The target was myotubularin-related protein 9, a catalytically inactive member of the myotubularin phosphatase family. The site was a surface of β-strands and an adjoining loop, where exposed hydrophobic side chains lay among charged and polar ones.

The target segment had this sequence: MEFAELIKTPRVDGVVLHRPFLPTVEGTLCLTGHHLILSSRQDNTEELWLLHSNIDSIEKRFVGSLGSIIVKCKDLRVIQLDIPGMDECLNIASSIEVKASAPDLHHDP

The starting binder was an antibody Fv: VH: QVQLVQSGAEVKKPGASVKVSCKASGYTLIFNAISWVRQAPGQGLEWMGWIIARYGLTNYAQKLQGRVTMTTDTSTSTAYMELRSLRSDDTAVYYCARSEGPYLEAFDLWGRGTLVTVSS VL: DIQMTQSPSSVSASVGDRVTITCRASQGISFLLAWYQQKPGKAPKLLIYAADILQSGVPSRFSGSGSGTDFTLTISSLQPEDFATYYCQQDYQVPYTFGGGTKVEIK

All structures and binding changes described here were predicted by computation, and none was observed experimentally. Antibody residues carry HC or LC for the heavy or light chain, numbered sequentially along each, and unprefixed residues belong to the target.

At the outset, HC CDR2 lay against Val63 and Leu66, and HC CDR3 against Ile70 and Gln80. The light chain made polar contacts with Glu59, Arg61 and Lys72 and reached across to Phe21.

In round 1, HC P102V/Y103P with LC F31N was predicted to bind far more weakly than the start. HC Pro102 and HC Tyr103 had covered Gln80, while LC Phe31 had spanned Ser57, Glu59, Ile70 and Lys72. The variant could not be placed reliably, so the loss of aromatic packing was only a plausible explanation.

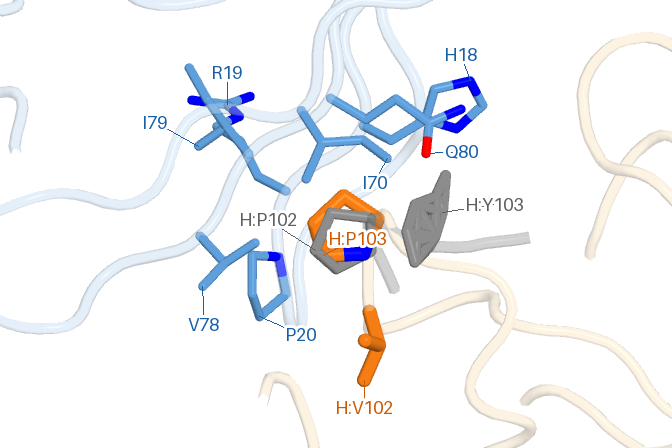
HC Y103P/P102V is shown near Ile70, Val78 and Gln80, with old side chains in gray, new ones in orange and target residues in blue. Dashes in these pictures mark polar contacts in a single prediction; the discussion ignores those that don't recur across predictions.

Round 2 tried HC I52Y, which ranked higher and became the incumbent, the design on which further mutations were made. The isoleucine in CDR2 had made no consistent contact. Tyrosine rested against His18 and hydrogen-bonded to both His18 and Asp82, so its longer reach and polar tip probably accounted for the gain.

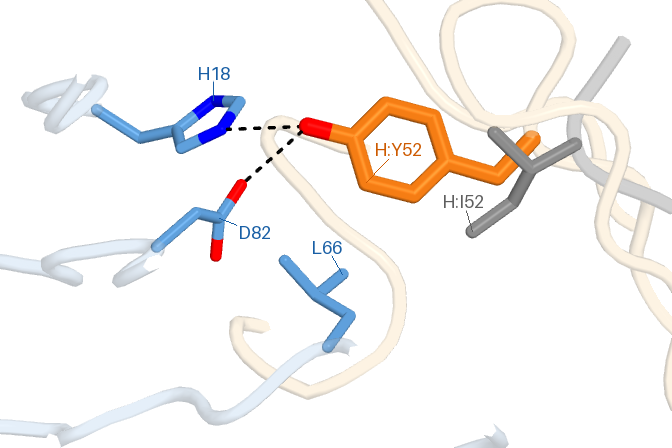
HC I52Y is shown with His18, Leu66 and Asp82.

HC F31D/Y103G with LC Q93E came out ahead in the prediction in round 3, and all three were carried forward. In CDR1, HC Asp31 hydrogen-bonded to Thr24, which the phenylalanine had only grazed. HC Gly103 gave up the tyrosine's packing against Arg61, Val63, Ser68 and Ile70, and LC position 93 stayed out of contact. The new hydrogen bond or a less crowded CDR3 may have outweighed the lost packing, but their effects were not separated.

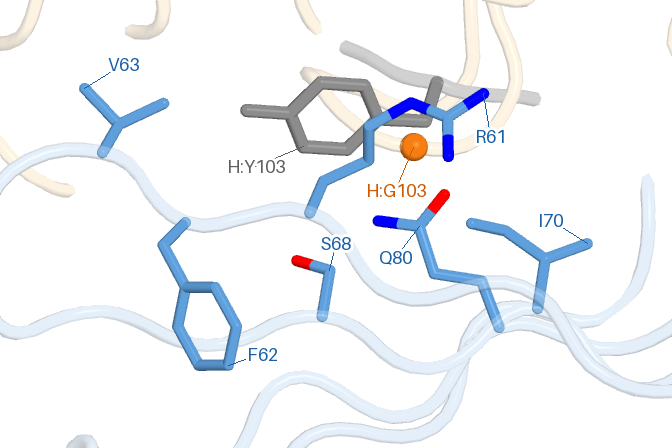
HC Y103G is shown among Arg61, Val63, Ser68 and Ile70.

Round 4 combined HC Y55F/L104M with LC F31S and ranked far lower than the incumbent. HC Tyr55 had touched Leu66, and the HC Leu104 backbone had bonded to Gln80; no dependable complex emerged to show what replaced them. Suspicion fell again on LC Phe31, whose broad footprint a serine could hardly cover.

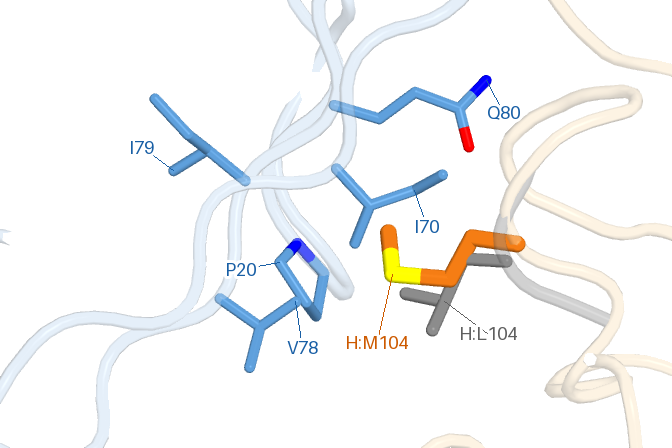
HC L104M is shown beside Ile70, Val78 and Gln80.

HC Y55F alone, in round 5, left predicted binding about unchanged and was not kept. The ring still lay on Leu66 and also met Asp82. The hydroxyl therefore seemed dispensable, which pointed to the other mutations as the trouble in round 4.

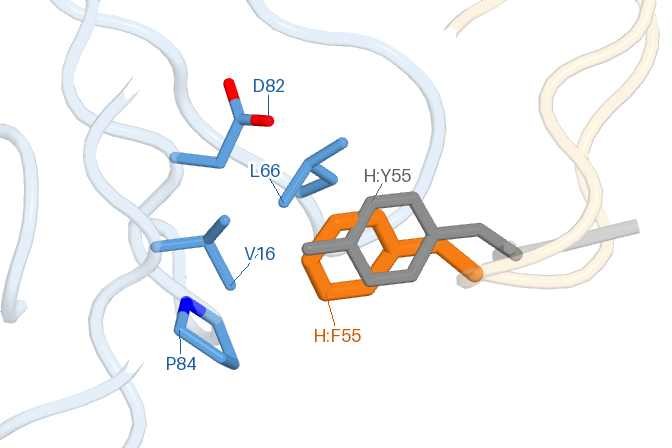
HC Y55F is shown with Leu66 and Asp82.

In round 6, HC Y52R/L57F with LC Y92D was predicted to diminish binding. HC Arg52 lost the hydrogen bonds to His18 and Asp82, and HC Phe57 only brushed Val63, where leucine had packed. LC Asp92 kept the backbone bond to Arg61 and added a salt bridge to it, apparently too little compensation.

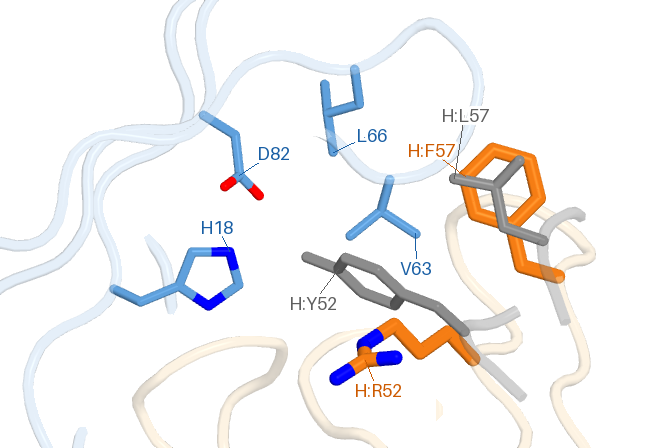
HC Y52R/L57F is shown with His18, Val63, Leu66 and Asp82.

Round 7 made the single mutation HC L57Y, and the design was predicted to bind much more weakly. The leucine had sat against Val63. A larger, more polar ring may have fitted that small hydrophobic spot poorly, though there was no trustworthy bound model to confirm it.

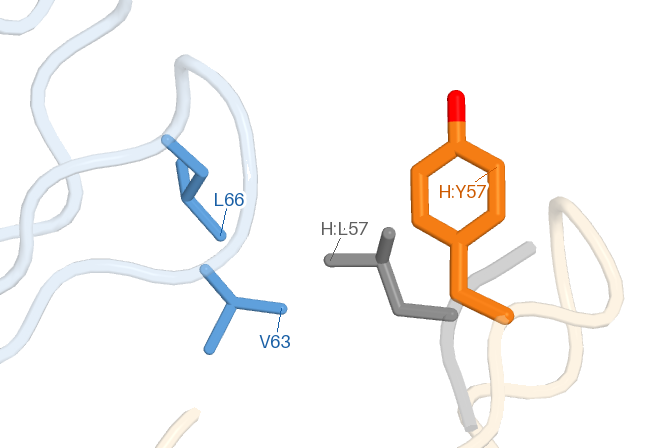
HC L57Y is overlaid on the earlier design's pose, near Val63 and Leu66.

HC G101T with LC Y49V ranked lower in round 8. The glycine had skimmed Gln80, and the threonine found new packing on Val78. However, the framework residue LC Tyr49 had covered Pro20, Phe21 and Val78, and valine held none of them. The HC Leu104 backbone bond to Gln80 also went, and either loss could have mattered.

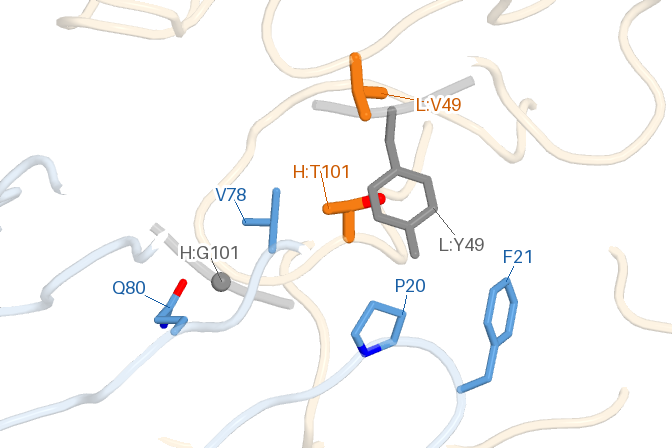
LC Y49V and HC G101T are shown with Pro20, Phe21, Val78 and Gln80.

Round 9 introduced HC G103R, which was predicted to diminish binding. Where glycine had made only glancing contact, arginine packed against Arg61, Ser68 and Ile70 and hydrogen-bonded to the Phe62 backbone. It also brought a positive charge close to Arg61, and that repulsion probably cost more than the added contacts returned.

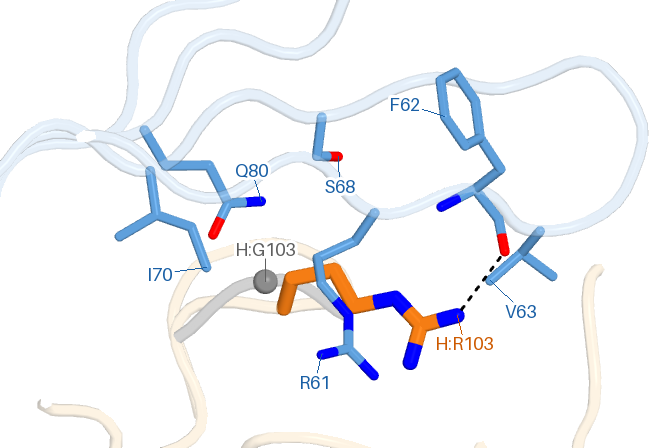
HC G103R is shown among Arg61, Phe62, Ser68 and Ile70.

In round 10, HC D31N/G103I with LC L32Y came out far behind in the prediction. The mutations altered the hydrogen-bond partner of Thr24, put a branched side chain where glycine had skirted Arg61, and enlarged the leucine lying on Glu59. Crowding was conceivable, but the variant's placement was too uncertain to say.

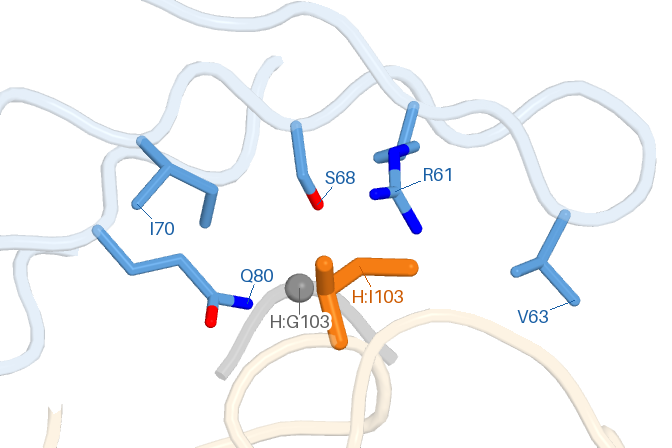
HC G103I is shown near Arg61, Ile70 and Gln80.

HC A106T/D108E, in round 11, ranked about level with the incumbent, which stayed. HC position 106 had no steady contact either way, and HC Glu108 leaned on Phe21 as the aspartate had. Keeping the same charge and partner seemed to change little.

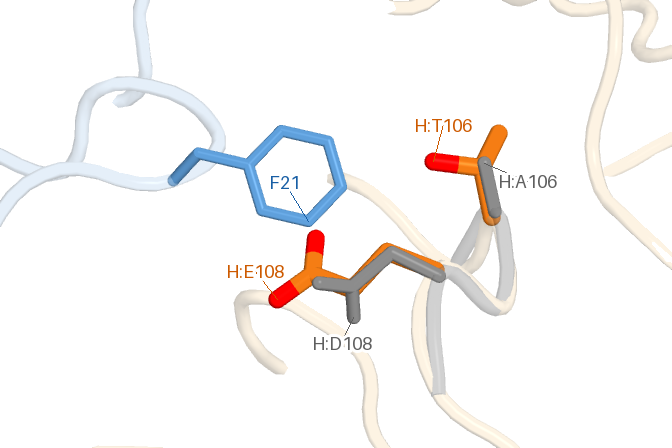
HC D108E/A106T is shown with Phe21.

Round 12 paired HC R54K/P102A with LC E93D and was predicted to bind far more weakly. HC Arg54 had hydrogen-bonded to Thr24, HC Pro102 had lightly touched the surface around Val63 and Ser68, and LC Glu93 had no regular partner. With no reliable complex for the variant, the contacts did not explain so large a drop.

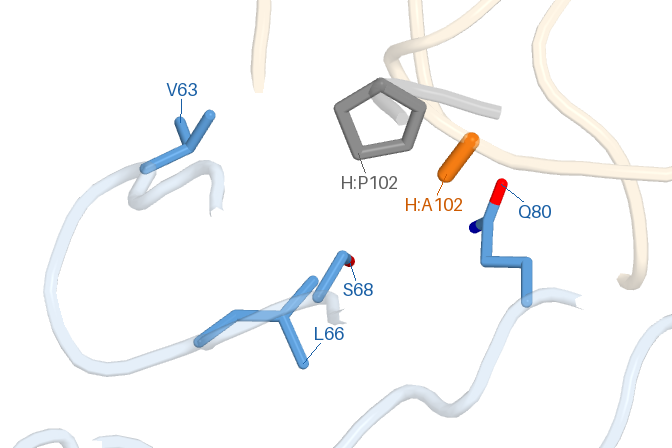
HC P102A is overlaid on the earlier design's pose, near Val63, Leu66, Ser68 and Gln80.

In round 13, HC P102F/E105Q was predicted to boost binding and became the incumbent. Phenylalanine spread over Arg61, Val63, Leu66, Gly67 and Ser68, a patch the proline had scarcely reached, while HC Gln105 just brushed Arg61, which the glutamate had not. New backbone hydrogen bonds joined HC Glu100 to Gln80 and HC Gly103 to Arg61, as the loop let go of Pro20 and Phe21. The ring's coverage looked the likelier cause, although neither mutation was tested alone.

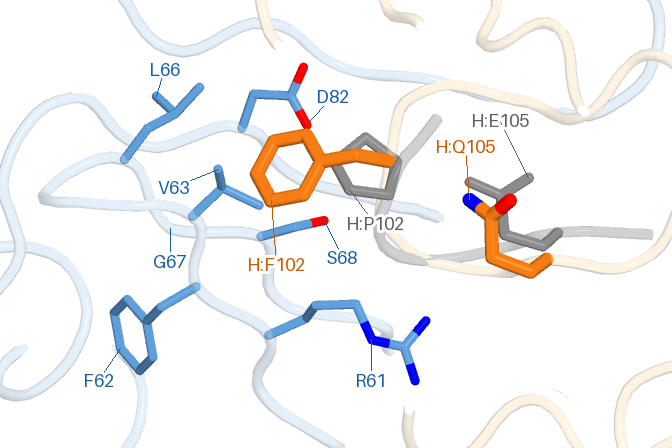
HC P102F/E105Q is shown with Arg61, Val63, Leu66, Gly67 and Ser68.

HC Y55S/G103Q with LC D91Y ranked far lower in round 14. HC Ser55 no longer reached Leu66, and LC Tyr91 lost the backbone bond to Arg61. HC Gln103 packed against Arg61 and bonded to Ser68, but the backbone bonds gained in round 13 disappeared. New side-chain contacts seemed a poor exchange for these losses.

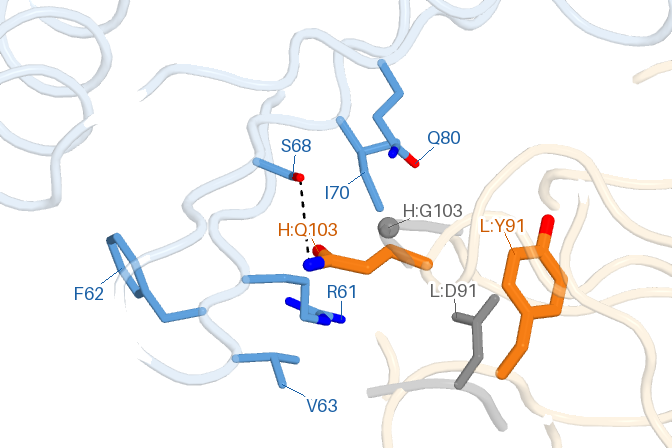
HC G103Q and LC D91Y are shown near Arg61, Ser68 and Gln80.

Round 15 tried HC R54K/F102P with LC E93D, which came out behind in the prediction. HC Lys54 traded faint contact with Val16 and Thr24 for a salt bridge to Glu26, and LC position 93 remained unengaged. The restored proline kept only Leu66 from the phenylalanine's patch, supporting the idea that the ring mattered.

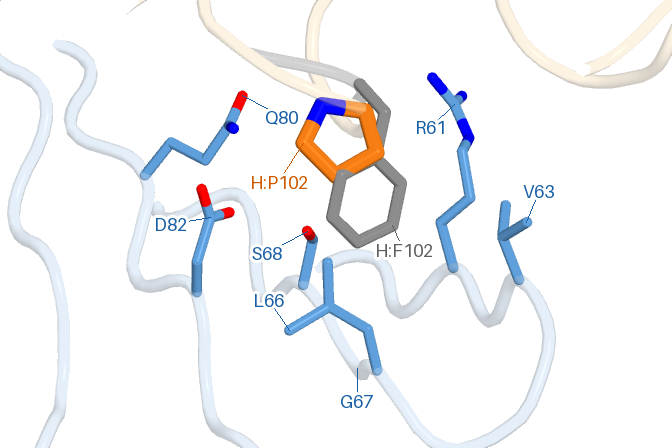
HC F102P is shown with Val63, Leu66, Gly67 and Ser68.

In round 16, HC R54W/G103S with LC Q55Y was predicted to bind more weakly. Each looked useful locally: HC Trp54 and LC Tyr55 firmed up light contacts with Val16 and Phe21 respectively, and HC Ser103 kept the Arg61 backbone bond while adding a hydrogen bond to Ser68. Yet HC Glu100 lost its bonds to His18 and Gln80, and HC Phe102 left Gly67, suggesting that CDR3 had shifted unfavorably.

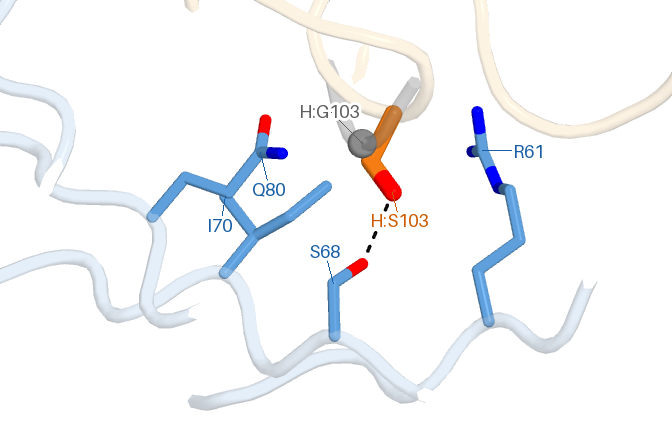
HC G103S is shown among Arg61, Ser68, Ile70 and Gln80.

HC G101V/L104Y with LC Y92Q was predicted to diminish binding sharply in round 17. HC Gly101 had grazed His18, HC Leu104 had packed against Ile70 and bonded through its backbone to Gln80, and the LC Tyr92 backbone had held Arg61. Extra bulk may have unseated HC CDR3, but no credible bound structure was available to check.

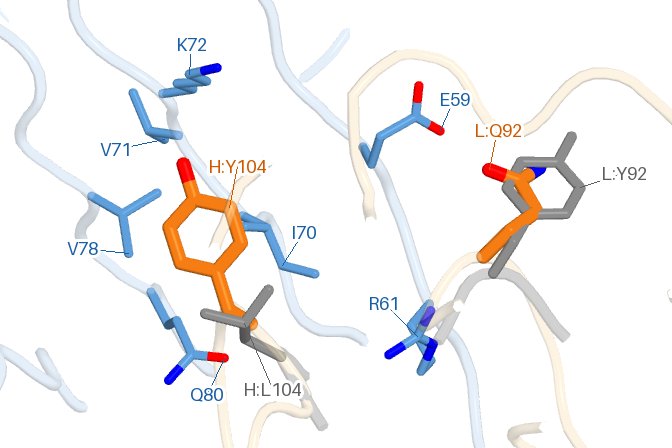
LC Y92Q and HC L104Y are overlaid on the earlier design's pose, near Glu59, Arg61, Ile70 and Gln80.

Round 18 brought HC A33T/Y52S/A53P, which ranked higher and was kept. None of the new residues made steady contact, nor had either alanine, and serine gave up the tyrosine's bonds to His18 and Asp82. The gains appeared at Gln80, which acquired a backbone bond from HC Gly103 and packing from HC Leu104. The mutations may have acted indirectly by letting neighboring loops settle, but their own contacts did not explain the result.

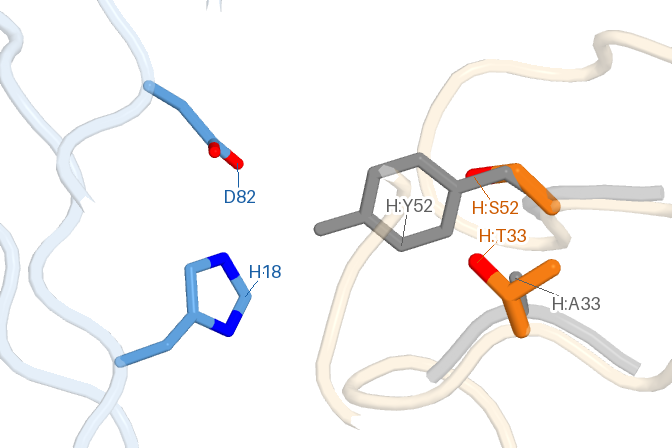
HC Y52S/A33T is shown with His18 and Asp82.

That design was the best overall and was predicted to bind far more tightly than the start. It carried HC F31D/A33T/I52S/A53P/P102F/Y103G/E105Q and LC Q93E.

Its sequence was: VH: QVQLVQSGAEVKKPGASVKVSCKASGYTLIDNTISWVRQAPGQGLEWMGWISPRYGLTNYAQKLQGRVTMTTDTSTSTAYMELRSLRSDDTAVYYCARSEGFGLQAFDLWGRGTLVTVSS VL: DIQMTQSPSSVSASVGDRVTITCRASQGISFLLAWYQQKPGKAPKLLIYAADILQSGVPSRFSGSGSGTDFTLTISSLQPEDFATYYCQQDYEVPYTFGGGTKVEIK

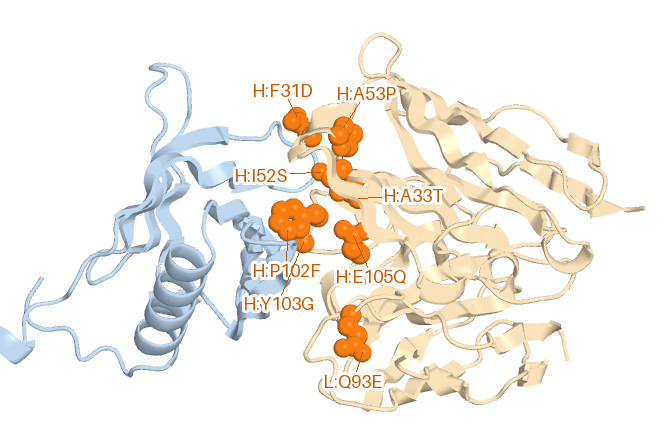
The whole final complex is shown with the target in pale blue, the binder in pale orange and side chains that differ from the start as orange spheres.

Taken together, the predictions favored an HC CDR3 lying close enough to the strands to hydrogen-bond through its backbone to Arg61 and Gln80. That arrangement had an aromatic ring at HC 102 over Val63 and Leu66 to Ser68, glycine at HC 103, leucine at HC 104 against Ile70, and HC Glu100 bonded to His18. Around it, they favored a hydrogen-bonding residue at HC 31 for Thr24, a ring at HC 55 for Leu66, and leucine at HC 57, which shared Val63 with HC Trp50. Tyrosine helped at HC 52 but proved replaceable when HC 33 and HC 53 changed with it.

On the light chain, the favored designs retained aromatics at LC 31 and LC 49, hydrophobic packing from LC Ile53, the LC Asp52 salt bridge to Lys72, and backbone bonds from LC 91 and LC 92 to Arg61. The clearest things to avoid were a positive charge at HC 103 beside Arg61 and tyrosine at HC 57. Combined mutations also argued, less directly, against shrinking the light-chain aromatics or enlarging HC Gly101 and HC Gly103. Added side-chain contacts repeatedly failed to improve predicted binding when the backbone bonds of HC CDR3 were lost along the way.